Nanobody recognition of a PadR family transcriptional regulator

The target is a PadR family transcriptional regulator, and the binder is a nanobody. All structures here are predicted, and every verdict on binding is computed from their interfaces rather than measured.

Target sequence: MDLENAKAQMRKGVLEMCVLAVIAEGETYPPEIMKKLEWTNLIVKEGTLYPLLIRLKNDGLVDYIWREGEKGPPRKYFTVSEQGRQFLSELTESWDQLVHSVNQTIKNGTGPTESDNKRKRKTDTPPKPLNIEPLPPEA

Starting design: EVQLVESGGGLVQPGRSLTLSCAASGSIKDYDIDGWYRQAPGKQRELVAAIQDDDTFYADSVKGRFTISRDNAKNSIYLQMNSLRPEDTALYYCARRGWGSDELAYWGQGTQVTVSS

Predicted complex (target, then binder):
């Protein structure tokens, strides 16, 4: 798996939560959803967003109504359902726990925080599993 | 760029049926939103029906009598008008709007429907 594919898989895992969060802020429509996500550097294409919104609707997490616009065919305006609001709340809590777990794992898996030029020490013994020096506890 | 051309209008007696067609050209996506509008003399243009994919909307005045449909293979939008009434007399326009864009909709030139004895 190359780096760009790995990044894409990571983004895919959170896009649904982000879309639901945008809808939970208030009634909205697809161009506005795309613009808000773009503002946070989550670029989403129409071909990705359309089936995602259909899935959210079918899962009962959002609802929509047709609204007549001033200049052309009407649009679907989305709102979060009560089930969707509860689902988002639980996802947000799970996300916070996941971020904490991932950050702890990455911190424990990194080498010493000291300079590399201070790491060298002579040993005569075969390599042992290194006991990685603790990183300061922080976010 | 999309160009829309309506056809199928004409003079019909009350109670009869007509099918309007709208031929679309240019870049078209399945999830774009299509609509039929009408404007009677001296009145504002009003939405008649809209379609996105398989989902439809109808104005109350035409619900149960008119059916909008789309044939993506032919890039065409249709309005089946049944049980026509004199108050359905108007210039009928088709329109298309991109789903993910706030850009202006594309409009056809219109086709006249006249319902009279």
């Amino acid at each position: 798996m190359d780096l760009e594919n790995a990044k894409a898989q990571m983004r895919k895992g959170v896009l649904e939560m982000c879309v639901l969060a945008v809808i939970a802020e208030g009634e909205t429509y697809p161009p506005e959803i795309m613009k808000k996500l773009e503002w946070t550097n989550l670029i989403v294409k129409e071909g990705t967003l359309y089936p995602l919104l259909i899935r959210l609707k079918n899962d009962g997490l959002v609802d929509y109504i047709w609204r007549e616009g001033e200049k052309g065919p009407p649009r679907k305006y989305f709102t979060v359902s009560e089930q969707g609001r509860q689902f988002l709340s639980e996802l947000t809590e799970s996300w916070d726990q996941l971020v904490h777990s991932v950050n702890q794992t990455i911190k424990n898996g990194t080498g010493p925080t000291e300079s590399d030029n201070k790491r060298k020490r002579k040993t005569d013994t075969p390599p042992k599993p290194l006991n990685i020096e603790p990183l300061p506890p922080e976010a | 760029e999309v160009q829309l051309v309506e056809s199928g209008g004409g003079l019909v007696q009350p109670g009869r049926s007509l099918t309007l067609s709208c031929a679309a050209s240019g870049s078209i996506k399945d999830y774009d939103i299509d609509g039929w509008y009408r404007q009677a003399p001296g009145k504002q243009r009003e939405l008649v029906a809209a379609i996105q994919d398989d989902d439809t909307f109808y104005a109350d005045s035409v619900k149960g009598r008119f059916t909008i449909s789309r044939d993506n293979a032919k890039n065409s939008i249709y309005l089946q008008m049944n049980s026509l009434r004199p108050e359905d007399t108007a210039l009928y326009y088709c329109a298309r709007r991109g789903w993910g864009s706030d850009e202006l909709a594309y409009w056809g030139q219109g086709t006249q429907v006249t319902v009279s004895s």

Residues are numbered sequentially along each chain, not by an antibody scheme. The starting nanobody sets W99 of CDR3 against a helical patch formed by target P30, E46, L49, Y50 and L53. Nearby, binder Y31 of CDR1 rests on target E46 and Y50, and binder D102 hydrogen-bonds to target Y29. CDR2 meets the target's strands at Y64, W66 and K76, while the target loop from K71 to P74 lies against CDR3 and the framework. This design is the first running best.

1. R97→T/G98→Q alters CDR3, where R97 hydrogen-bonds to the backbone of target K71 and P73, close to the like charge of target R75, and the G98 backbone bonds to R75. Predicted outcome: essentially no change in affinity. T97 packs only on target P73, and Q98 grazes R75. Relief of charge repulsion may offset the lost hydrogen bonds. Neither mutation is kept.

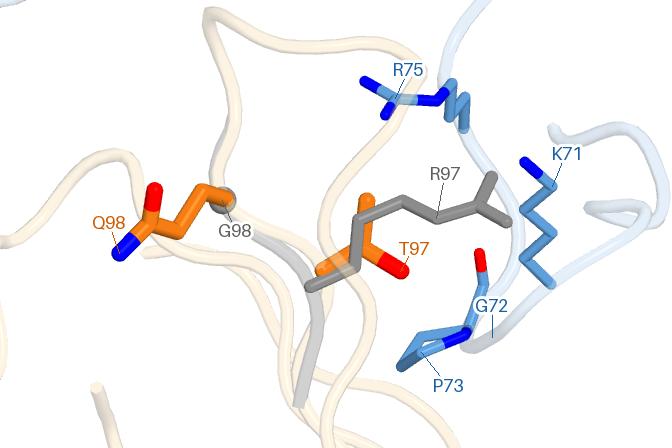
R97→T/G98→Q beside target K71, G72, P73 and R75, with old side chains gray, new ones orange and target residues blue. The close-ups each come from a single predicted structure, whose polar contacts are dashed; only those that persist from model to model count as bonds in the text.

2. Y31→I/G35→I/W99→F/G100→Y spans CDR1 and CDR3. Y31 and W99 cover the helical patch, G35 skims target P73, and the G100 backbone bonds to target E46. On the matter of this mutant, predicted binding is about the same, and the running best stands. I31 and F99 lose target E46, but Y100 packs on E46 and L49, and I35 on target P73 and P74. Gains and losses plausibly cancel.

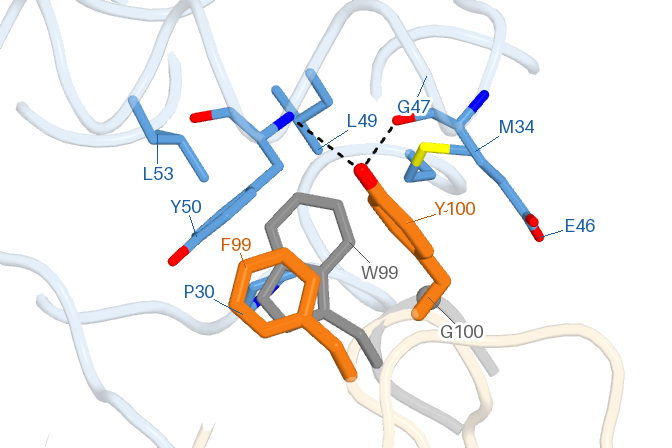
W99→F/G100→Y with target P30, E46, L49, Y50 and L53.

3. W99→F alone shrinks the aromatic side chain lying on target P30, E46, L49, Y50 and L53. This mutation is expected to strengthen the complex, and it is carried forward. F99 keeps all those partners and the backbone hydrogen bond to target R75. Binder D53 gains packing on target Y50, although binder K29 loses its salt bridge to target E46. The smaller ring may fit this largely nonpolar patch more comfortably.

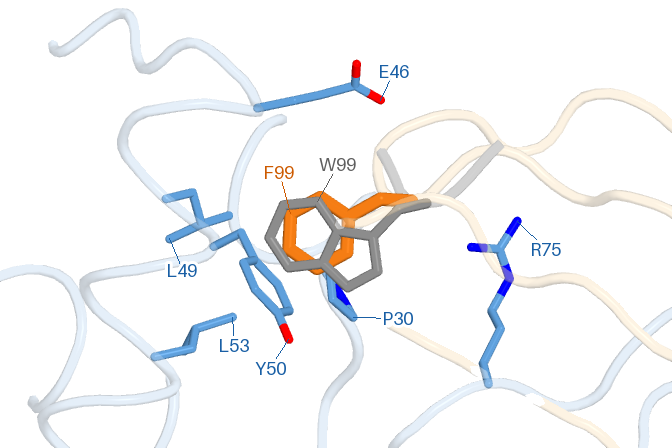
W99→F among target P30, E46, L49, Y50, L53 and R75.

4. Y31→R/D34→F replaces the CDR1 tyrosine, now resting on target E46, G47 and Y50, and an aspartate that scarcely reaches target P73. The bottom line is that modelled binding is little affected, so the pair is set aside. R31 packs on target E46 and Y50 and forms a salt bridge with E46, perhaps compensating for the missing ring. F34 stays peripheral.

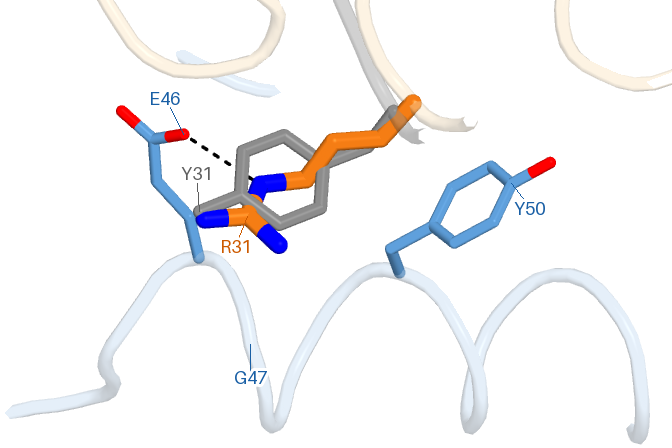
Y31→R beside target E46, G47 and Y50.

5. F57→N/A105→V changes a CDR2 ring that packs on target W66 and a CDR3 alanine whose backbone bonds to that of target K71. This mutant is predicted to be a stronger binder and becomes the running best. N57 still touches target W66, and V105 packs on target G72. A larger nonpolar group may suit the exposed backbone of that glycine, but neither mutation is tested alone.

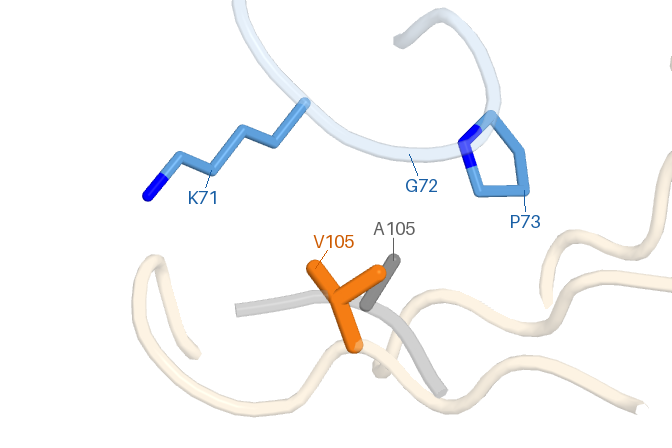
A105→V beside target K71, G72 and P73.

6. Y31→F/G100→Y removes the hydroxyl from the ring on target E46, G47 and Y50, and enlarges the glycine whose backbone bonds to E46. Predicted outcome: loss of affinity, and the mutant is dropped. F31 retains only target Y50. Y100 spreads over target M34, E46, G47 and L49, while binder F99 loses E46 and L49. The added ring seems to compete with its neighbour, although the thinner contact at binder position 31 may also matter.

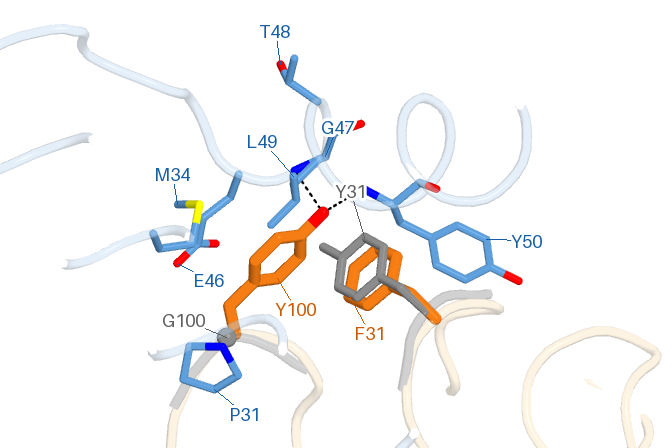
Y31→F/G100→Y with target M34, E46, G47, L49 and Y50.

7. Y31→L/D34→G replaces the same tyrosine on target E46, G47 and Y50, along with the aspartate at the fringe of target P73. For this pair, predicted binding suffers greatly, and neither is kept. Neither new residue holds a stable contact, binder I33 loses target W66 and P73, and binder G100 loses its bond to target E46. Other replacements at both positions were tolerated, so this particular combination may unsettle CDR1, perhaps through the flexibility of glycine.

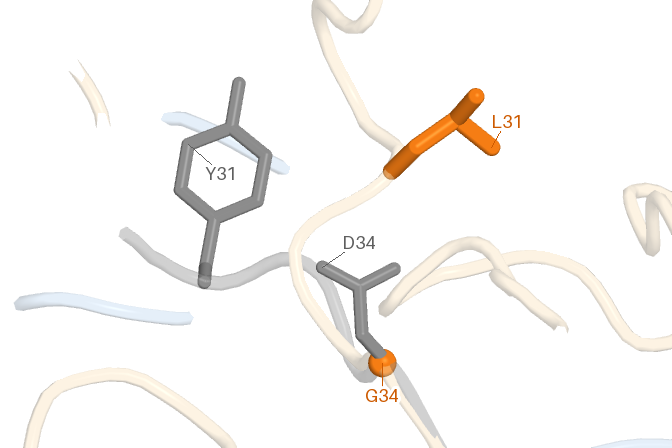
Y31→L/D34→G, with the old binder laid onto the new pose.

8. G98→D puts a carboxylate on a CDR3 residue that now only brushes target R75. The mutation is expected to leave the strength of the complex about unchanged, and it is not adopted. D98 sits near the like charge of target E46. The backbone of binder F99 loses its bond to target R75 while that of binder D102 gains one, suggesting a roughly even trade.

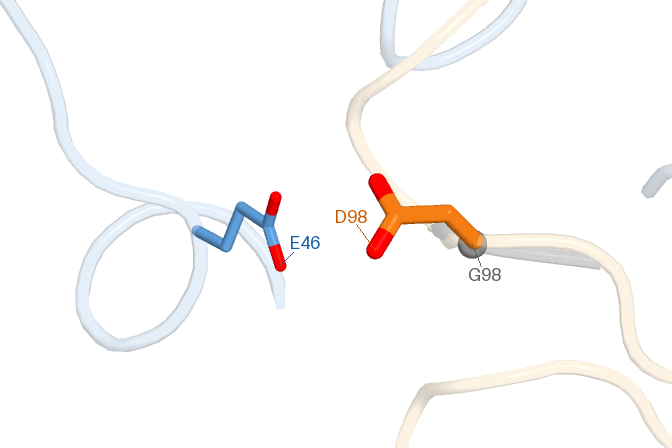
G98→D near target E46.

9. I33→V shortens a CDR1 side chain that packs on target W66, P73 and R75. Bottom line: computed binding is essentially unaffected, and isoleucine stays. V33 keeps target W66 and P73 but no longer reaches R75, which suggests that this last contact contributes little.

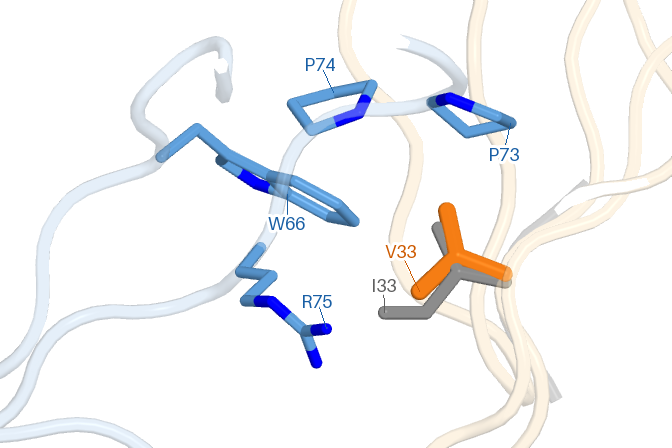
I33→V among target W66, P73, P74 and R75.

10. G35→L/F99→L exchanges a glycine just within reach of target P73 and the ring on the helical patch. As a variant of the running best, this is a weaker predicted binder and is discarded. L99 lacks the ring's contacts with target L49 and L53. L35 packs on target P73 and P74, but binder Y37 loses its hydrogen bond to target G72. Leucine may be too short for the patch, or the added bulk at binder position 35 may disturb contacts with the target loop.

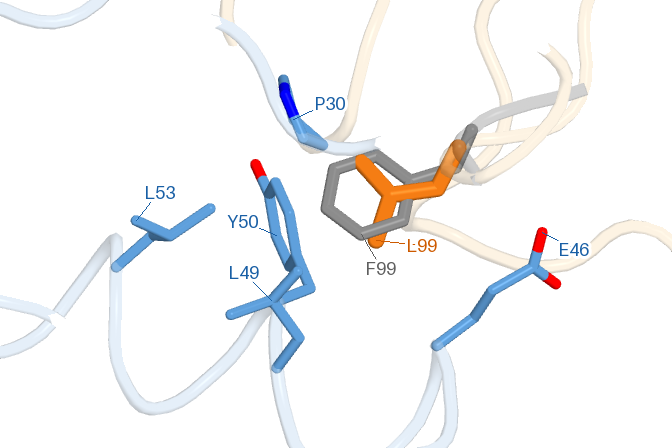
F99→L with target P30, E46, L49, Y50 and L53.

11. R97→Q/D102→Y removes opposite charges from CDR3. R97 bonds to the target loop's backbone, while D102 hydrogen-bonds to target Y29 and forms a salt bridge with target R75. The predicted outcome is a loss of affinity, so the running best stands. Q97 packs on target P73 and R75, and Y102 on target Y29, P31 and K35, but those polar bonds are gone. Since R97 was replaceable in mutant 1, losing the aspartate is the likelier cause.

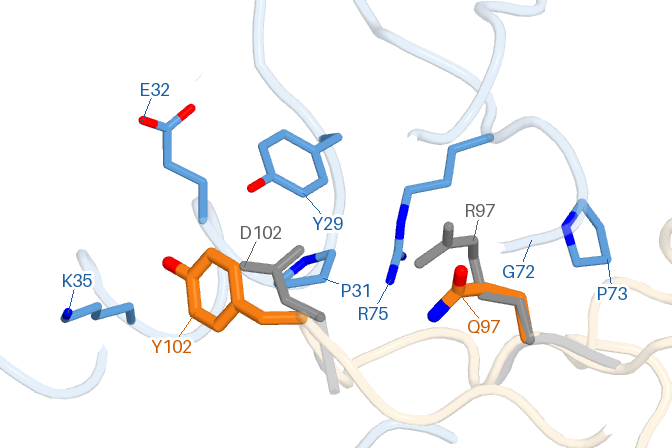
R97→Q/D102→Y with target Y29, P31, K35, P73 and R75.

12. F99→M substitutes a flexible chain for the ring on target P30, E46, L49, Y50 and L53. Here modelled binding is about the same, and phenylalanine remains. M99 covers all of these except L53, and its backbone bonds to target E46 instead of R75. Aromaticity appears dispensable if a nonpolar side chain reaches far enough.

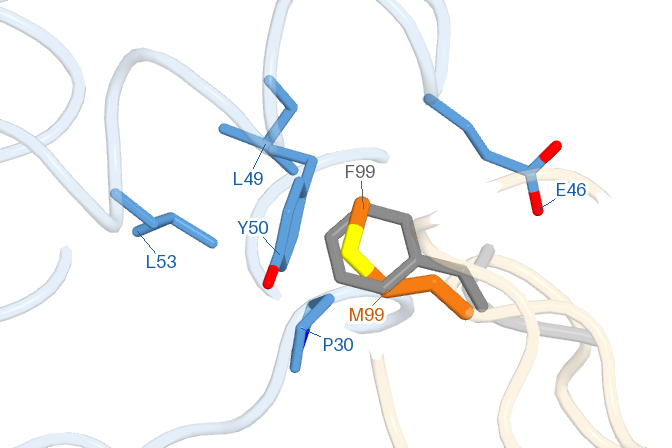
F99→M with target P30, E46, L49, Y50 and L53.

13. A50→W/R97→G/G98→D/S101→D enlarges a CDR2 residue on target P74 and makes CDR3 more acidic. Beforehand, R97 bonds to the target loop, G98 brushes target R75, and the S101 backbone bonds to R75. The set is expected to strengthen the complex, and all of it enters the running best. W50 spans target W66 and P74, the D98 backbone bonds to R75, and binder E103 gains a salt bridge with target K71. G97 and D101 make only glancing contact. Broader packing and a better charge match to target K71 and R75 may both help, though no single mutation can take the credit.

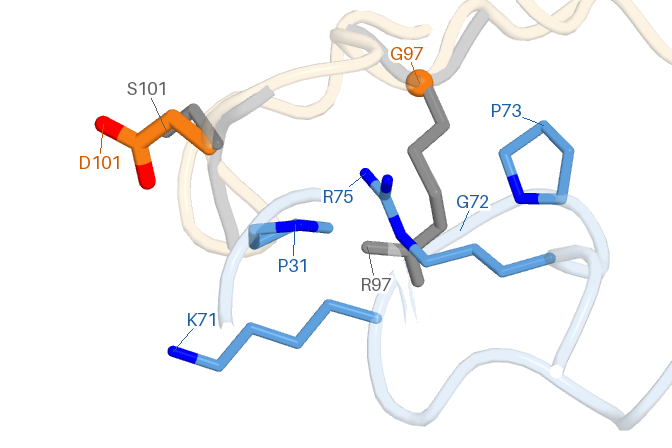
R97→G/S101→D with target P31, K71, G72, P73 and R75.

14. V105→K places a positive charge where valine packs on target K71 and G72. The bottom line is poorer predicted binding, so valine stays. K105 keeps both contacts and adds target P73, which binder A95 loses. The contacts do not readily explain the result, although a lysine beside target K71 may be electrostatically unfavorable.

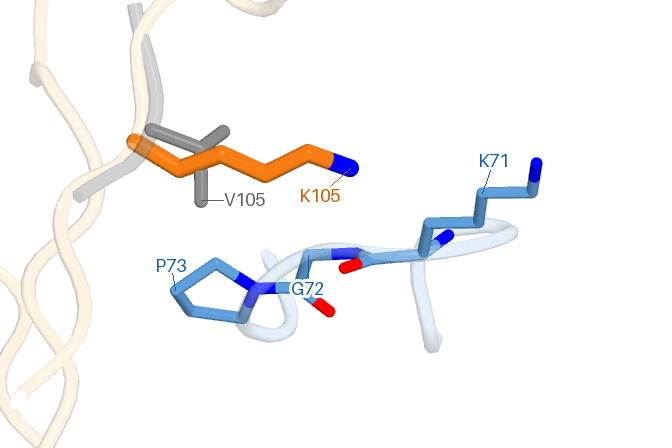
V105→K beside target K71, G72 and P73.

15. D55→G/D102→G strips side chains from CDR2 and CDR3. D55 hydrogen-bonds to target Y64, packs on W66 and pairs with K76, while D102 bonds to target Y29 and packs on P31 and R75. Against the running best, this mutant is predicted to be a far weaker binder and is dropped. No reliable binding arrangement emerges, so new contacts cannot be described. One or both aspartates probably anchor the complex.

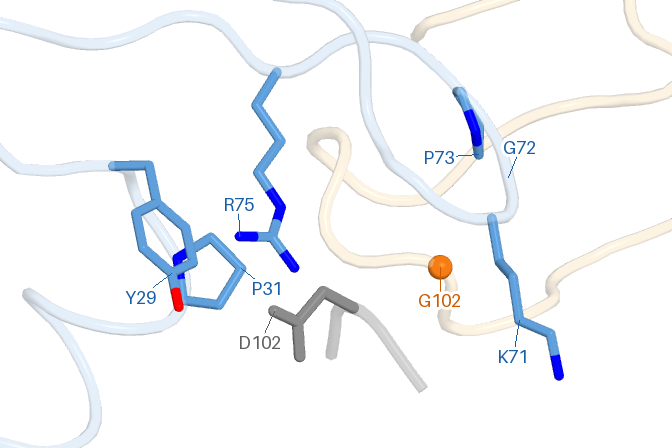
D102→G with target Y29, P31 and R75.

16. I33→V/W50→A/N57→Y/D98→E affects every CDR. I33 touches target P73, W50 spans target W66 and P74, N57 meets W66, and the D98 backbone bonds to target R75. Predicted outcome: loss of affinity, and the mutant is not kept. V33 and Y57 both pack on target W66, and E98 behaves like the aspartate, but A50 reaches only target P74. Loss of the tryptophan's broad face is a plausible cause, though it is not isolated.

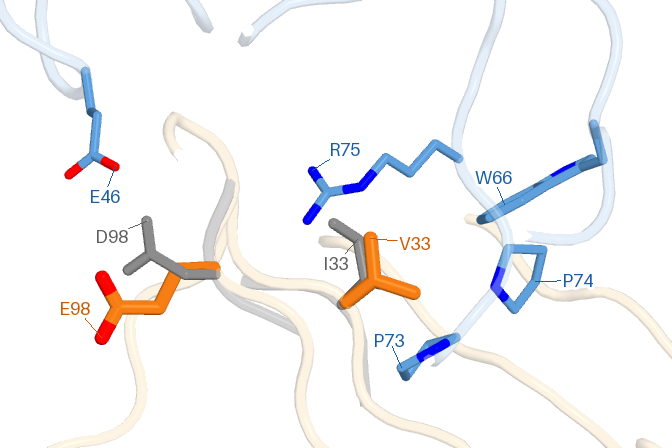
I33→V/D98→E with target E46, W66, P73, P74 and R75.

The best design overall is mutant 13, which carries A50→W/F57→N/R97→G/G98→D/W99→F/S101→D/A105→V relative to the start. It is predicted to bind far better than the starting design, and its interface is modelled with confidence.

Final design: EVQLVESGGGLVQPGRSLTLSCAASGSIKDYDIDGWYRQAPGKQRELVAWIQDDDTNYADSVKGRFTISRDNAKNSIYLQMNSLRPEDTALYYCARGDFGDDELVYWGQGTQVTVSS

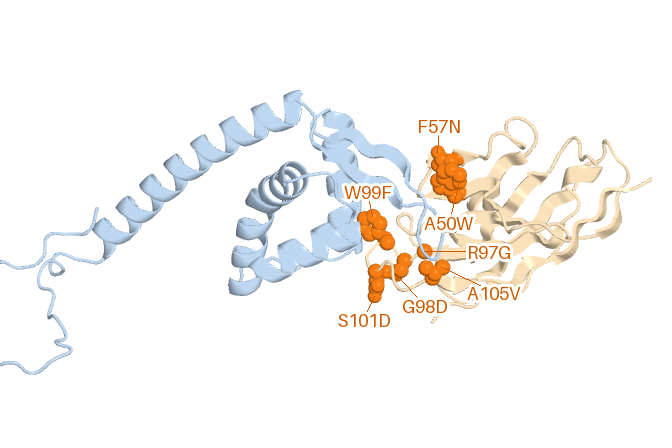
The whole final complex, with the target pale blue, the binder pale orange and side chains that differ from the start as orange spheres.

On the target's helical patch, the predictions favor phenylalanine at binder position 99 over tryptophan, with methionine about as good as phenylalanine. Beside it they favor a residue at binder position 31 that stays on target E46 and Y50, as tyrosine and arginine do. They also favor keeping binder D55 and D102, each a carboxylate facing a target tyrosine and a basic residue: Y64 and K76 for the first, Y29 and R75 for the second.

Around target W66 and the K71 to P74 loop, the favored combination is binder W50, N57, a compact nonpolar V105 and an acidic CDR3, although these gains come from grouped mutations. The predictions disfavor lysine at binder position 105 and, in the combinations tried, leucines at 35 and 99, Y31→L with D34→G, and Y31→F with G100→Y. Added bulk seems to bring little when it displaces contacts that a neighbour already makes.